The target is a HigA family addiction module antitoxin from Vibrio.

Target sequence: MIAWGSSERSNQNARTKHEPVGVGTILKTEFLDSLSISESKLASALGIDKSVVDGLISGDITITPLMAAKLAIALGTTPDFWLNIQHAVDIWQSHRAIETIQQSITPLVTQR

Starting nanobody, numbered sequentially along the chain: DVQLVESGGGLVQPGGSLRLSCAASGFTDSLRASGWFRQAPGKEREFIGAIYFVNNTTFYAVSEKGRFTISRDNSKNTLYLQMNSLRPEDTAVYYCAARRSPVGLPDNPRNYDYWGQGTLVTVSS

Every structure and outcome here is a computed prediction, and none is a laboratory measurement.

## Asn55Ala

Asn55Ala, in the binder's CDR2 loop, is disfavored by the calculation. Asn55 rests against target Pro20 and Ala88 and hydrogen-bonds to the backbone of Val21 and Ile85. Alanine's side chain cannot make those bonds, which may be why the variant has no reliable placement. The starting design remains the parent sequence, the best so far and the base for the next substitution.

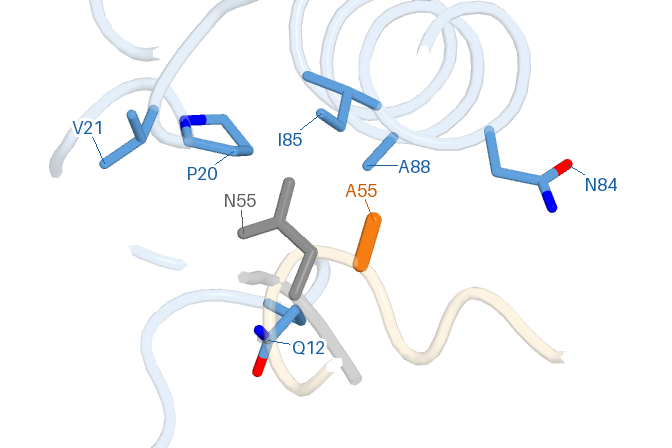
Asn55Ala, with the old side chain in gray, the new in orange, and target residues including Pro20, Val21, Ile85 and Ala88 in blue. These views use one predicted model apiece and draw its polar contacts as dashes; the description keeps to bonds found in a majority of the models.

## Gly104Thr and Leu105Phe

Together, these CDR3 substitutions are computed to be unfavorable. In the parent, Gly104 makes a backbone-to-backbone hydrogen bond with target Gly76, and Leu105 touches target Thr77. The variant's position is uncertain. Extra bulk might keep the two loops apart, but either substitution could be responsible.

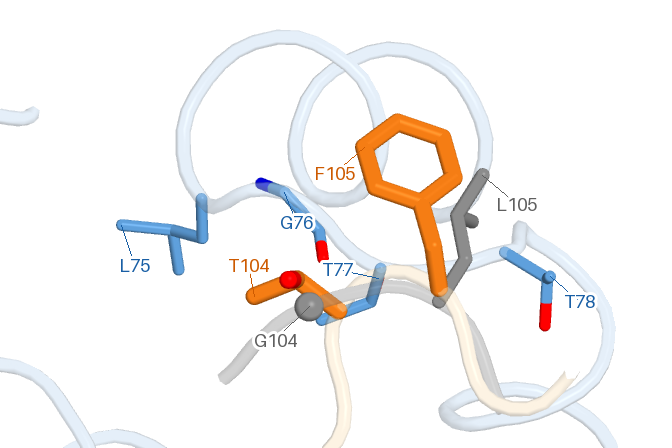
Gly104Thr and Leu105Phe overlaid on the parent pose, beside target Gly76 and Thr77.

## Pro102Gln and Leu105Tyr

This CDR3 pair is predicted to be harmful. Pro102 lies against target Glu30, Phe31 and Phe81, while Leu105 meets Thr77. Both replacements add polar groups where nonpolar side chains made contact, a possible reason that no convincing complex emerges.

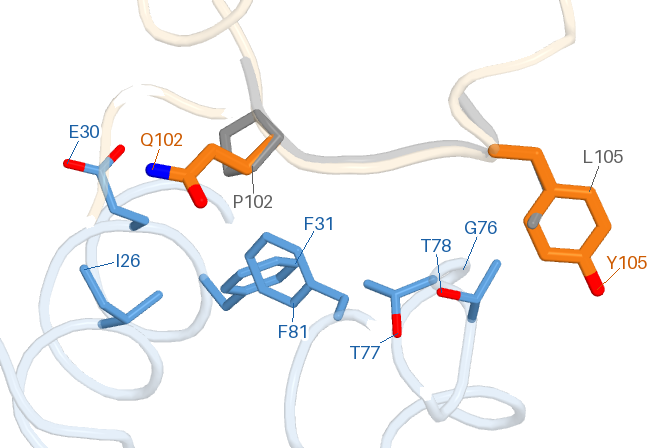
Pro102Gln and Leu105Tyr on the parent pose, near target Phe31, Thr77 and Phe81.

## Pro102Arg

The calculation disfavors Pro102Arg. Although arginine could in principle pair with target Glu30, the variant finds no dependable pose. Its charge may be poorly suited to the two target phenylalanines that proline touches.

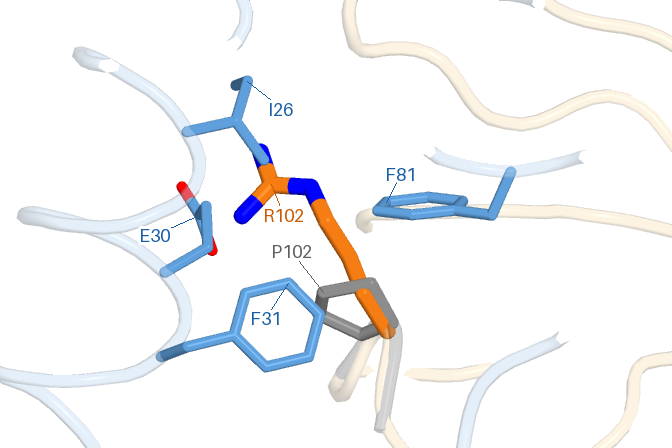
Pro102Arg on the parent pose, facing target Glu30, Phe31 and Phe81.

## Thr57Ile and Gly104Ala

Combining Thr57Ile in CDR2 with Gly104Ala in CDR3 is computed to be unfavorable. The first removes a hydroxyl beside target Asn84, and the second adds a methyl group where the binder's backbone meets target Gly76. The resulting geometry is unclear, and the two effects cannot be separated.

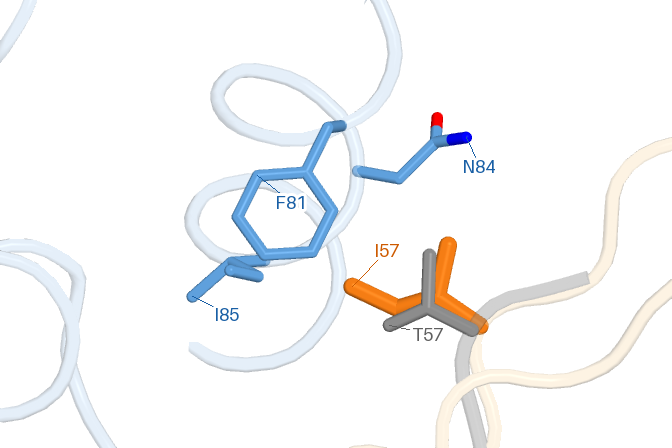
Thr57Ile on the parent pose, near target Phe81, Asn84 and Ile85.

## Gly104Lys

On its own, Gly104Lys is predicted to be harmful, and the binder cannot be placed with confidence. All three variants lacking Gly104 fall below the parent, suggesting that glycine's small size or backbone freedom supports the hydrogen bond to target Gly76.

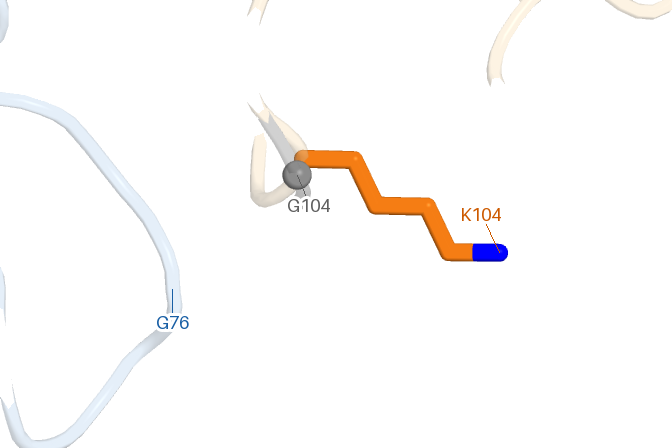
Gly104Lys on the parent pose, next to target Gly76.

## Phe59Leu and Pro106Arg

Phe59Leu in CDR2 with Pro106Arg in CDR3 is disfavored by the calculation. The parent's Phe59 lies on target Asp80 and Phe81, and its Pro106 on Thr78. The variant has no trustworthy pose, which could reflect the lost aromatic ring, the lost rigidity of proline or the added charge.

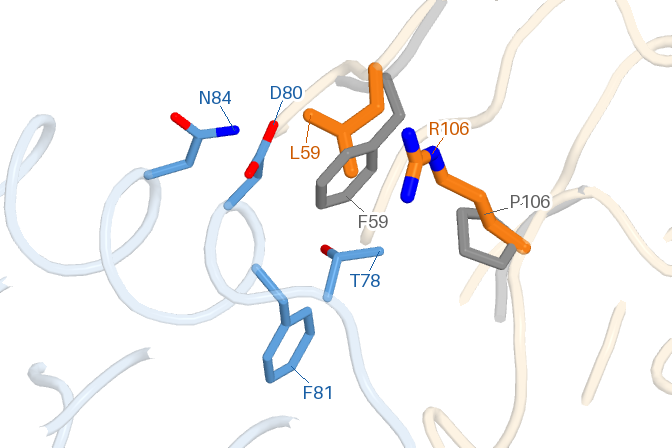
Phe59Leu and Pro106Arg on the parent pose, with target Thr78, Asp80 and Phe81.

## Phe59Tyr

Phe59Tyr is computed to be favorable. Where phenylalanine touches target Asp80 and Phe81, tyrosine touches Thr78 and Asp80. Its hydroxyl may suit these polar neighbors, although no hydrogen bond is evident in this pose. This variant becomes the parent sequence.

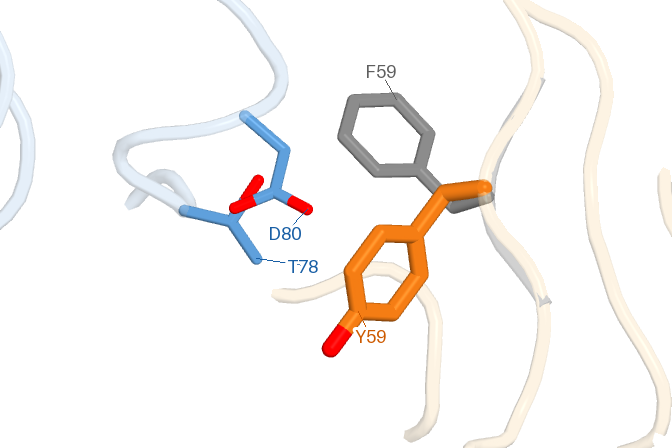
Phe59Tyr beside target Thr78 and Asp80, with the old binder overlaid on the new pose.

## Pro106Ser

Pro106Ser is predicted to be very harmful. Proline presses against target Thr78, whereas the serine variant has no well-defined placement. Proline's ring probably supplies both a contact surface and a restraint on the shape of CDR3.

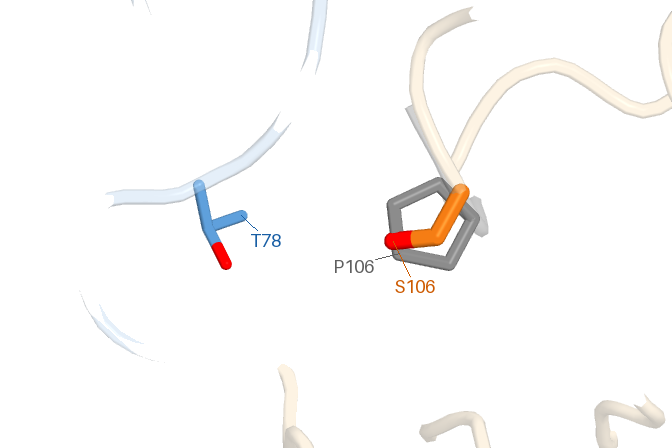
Pro106Ser next to target Thr78.

## Thr57Asn

The calculation strongly disfavors Thr57Asn. Threonine sits against target Asn84, and with asparagine the whole complex becomes uncertain. Both are polar, so threonine's particular combination of a compact branched shape and a hydroxyl may be what matters.

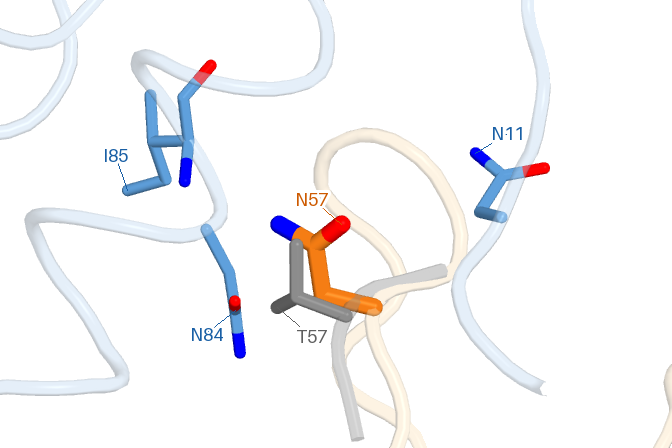
Thr57Asn near target Asn11, Asn84 and Ile85.

## Thr57Ile and Val103Pro

This pair is computed to be highly unfavorable. It alters both the contact with target Asn84 and the CDR3 valine that nestles against target Phe31 and Leu35, leaving no credible pose. Proline could distort the loop, but isoleucine may also contribute, since neither is tested alone.

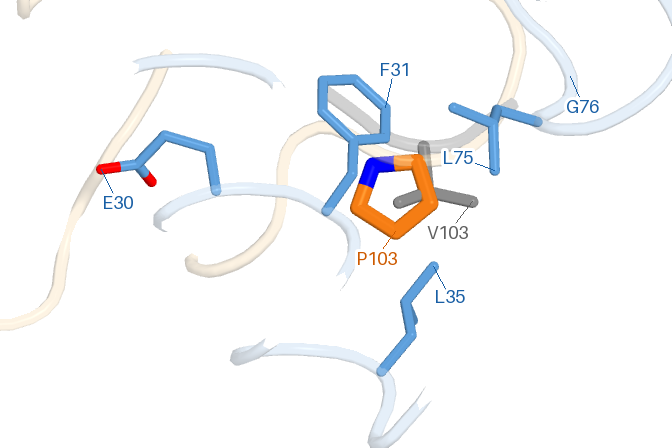
Val103Pro among target residues including Phe31, Leu35 and Leu75.

## Pro102Tyr

Pro102Tyr is strongly favored by the calculation. Tyrosine meets the same target residues as proline, Glu30, Phe31 and Phe81, but its broad aromatic ring plausibly fits the two phenylalanines better.

The pose also shifts. Binder Val54 loses contact with target Val21, and binder Asn55 gives up its contact with Pro20 and its hydrogen bond to Val21. The variant comes out well ahead despite those losses, and Tyr102 joins Tyr59 in the parent sequence.

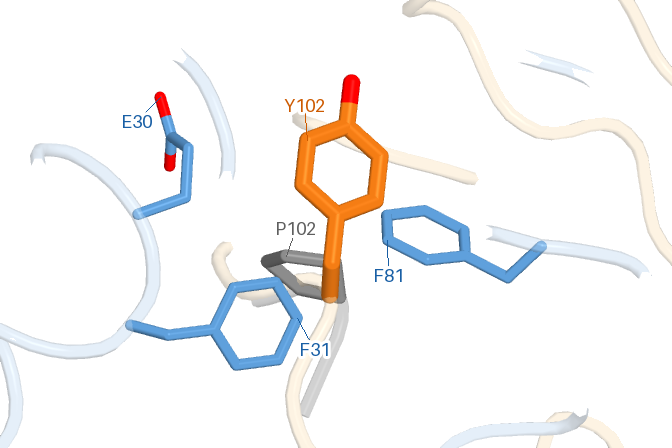
Pro102Tyr facing target Glu30, Phe31 and Phe81.

## Arg32Leu and Tyr59Phe

These two substitutions are predicted to be very harmful together. Arg32, in CDR1, forms a salt bridge with target Glu30. In the current parent, Tyr59 touches target Asp80 and Phe81 and hydrogen-bonds to Asn84 and the Phe81 backbone. The variant removes both the charge and the hydroxyl and lacks a reliable pose, so either loss could matter.

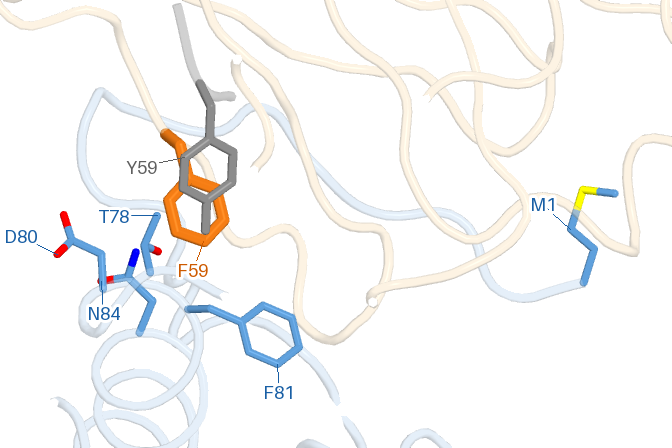
Tyr59Phe near target Asp80, Phe81 and Asn84.

## Thr58Ser

Thr58Ser, in CDR2, is predicted to be harmless, with no clear gain. Threonine only grazes target Ile2 and Trp4, and serine brushes Gly5, Ser6 and Ser7. Such marginal contacts seem to count for little, even with binder Tyr59 now reaching Trp4. The parent sequence keeps Thr58.

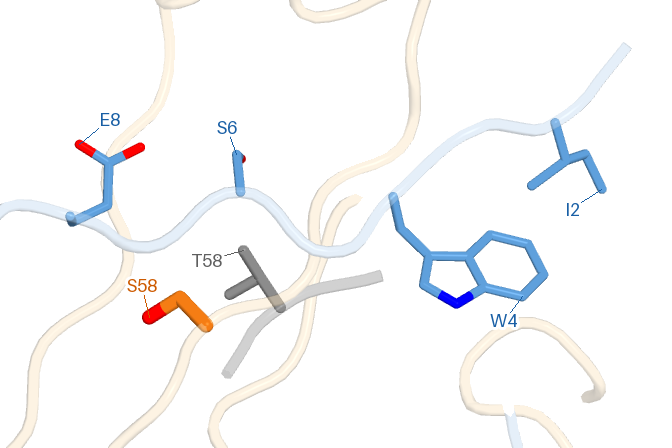
Thr58Ser beside target Ile2, Trp4, Ser6 and Glu8.

## Tyr102Arg

Tyr102Arg is computed to be highly unfavorable. Without the ring against target Glu30, Phe31 and Phe81, the binder's placement becomes doubtful. Arginine now trails both proline and tyrosine here, suggesting that this patch rewards nonpolar surface more than a charge complementary to Glu30.

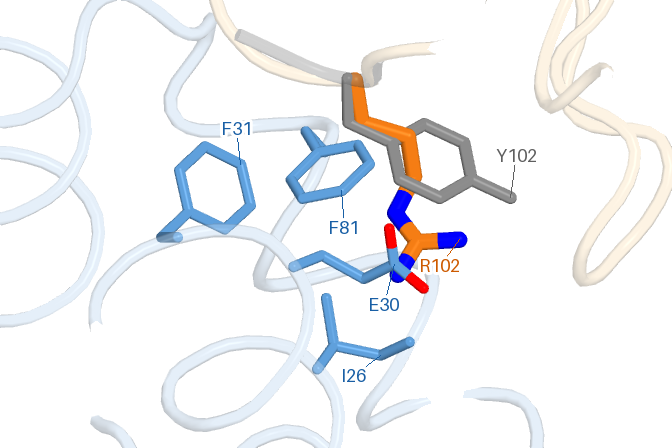
Tyr102Arg on the parent pose, near target Glu30, Phe31 and Phe81.

## Ser34Ile and Tyr59Gln

Ser34Ile in CDR1 with Tyr59Gln in CDR2 is predicted to be helpful. Gln59 touches target Thr78 and Asp80, trading tyrosine's hydrogen bonds to Phe81 and Asn84 for one to Thr78. The pose shifts, restoring the contact of binder Val54 with target Val21, along with Asn55's contact with Pro20 and hydrogen bond to Val21.

Neither serine nor isoleucine at position 34 consistently reaches the target, but an indirect effect on the loops is possible. The credit belongs to the pair, and both enter the parent sequence.

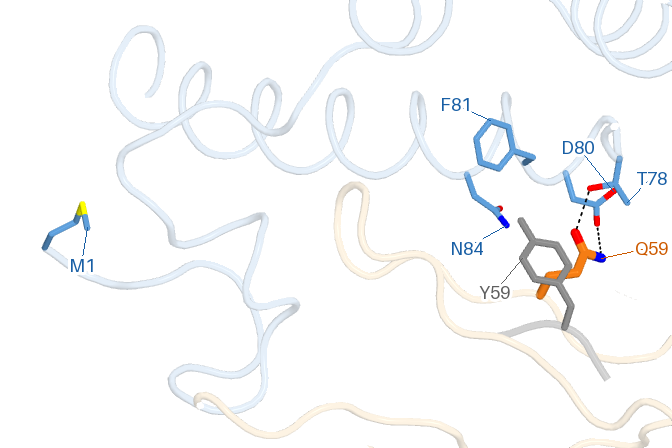
Tyr59Gln among target Thr78, Asp80, Phe81 and Asn84.

## Tyr52Leu

Tyr52Leu, in CDR2, is disfavored by the calculation. Leucine still touches target Phe81, but the pose moves. Binder Asn55 stops packing against target Val21, Thr58 loses a backbone hydrogen bond to target Asn84, and Gln59 no longer packs against target Thr78. The larger ring may help position these residues, and Tyr52 stays.

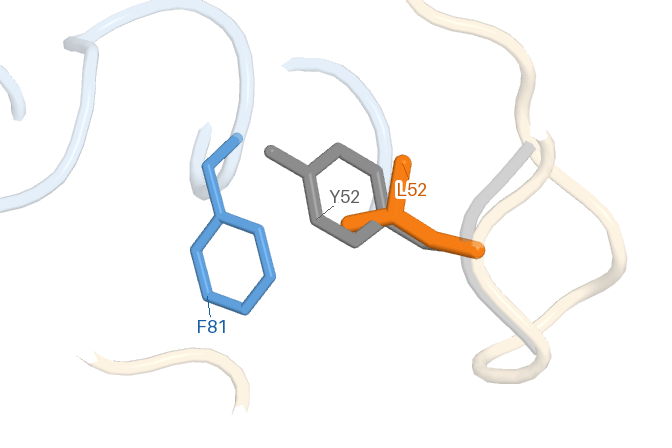
Tyr52Leu against target Phe81.

## What the predictions favor

The best design carries Ser34Ile, Phe59Gln and Pro102Tyr. It is strongly favored over the start, and its interface is predicted with confidence.

Final sequence: DVQLVESGGGLVQPGGSLRLSCAASGFTDSLRAIGWFRQAPGKEREFIGAIYFVNNTTQYAVSEKGRFTISRDNSKNTLYLQMNSLRPEDTAVYYCAARRSYVGLPDNPRNYDYWGQGTLVTVSS

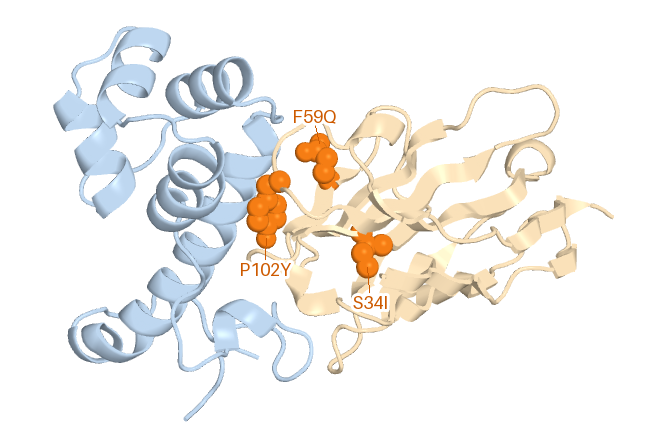
The final complex, with the target in pale blue, the binder in pale orange and side chains that differ from the start as orange spheres.

The predictions favor a binder that covers the target's hydrophobic helical surface. Tyrosine at binder position 102, against target Phe31 and Phe81, gives the largest gain. Around it, aromatic Tyr52 meets target Phe81, Val103 meets Phe31 and Leu35, and Val54, which is never varied, reaches Ile26 and Ile85.

Polar contacts border that surface. The favored design pairs binder Arg32 with target Glu30, bonds Asn55 to the target backbone and sets compact Thr57 against target Asn84. Position 59 does best with a side chain able to hydrogen-bond: tyrosine outranks phenylalanine, and glutamine accompanied by Ile34 ranks higher still. Along the target's Gly76 to Thr78 loop, the calculation prefers a minimal Gly104 and a rigid Pro106.

The predictions argue against arginine at 102, added bulk at 104, serine at 106, asparagine at 57, and removing the amide at 55 or the ring at 52. Evidence for keeping Arg32, Val103 and Leu105 is less direct, because each is changed only alongside another residue.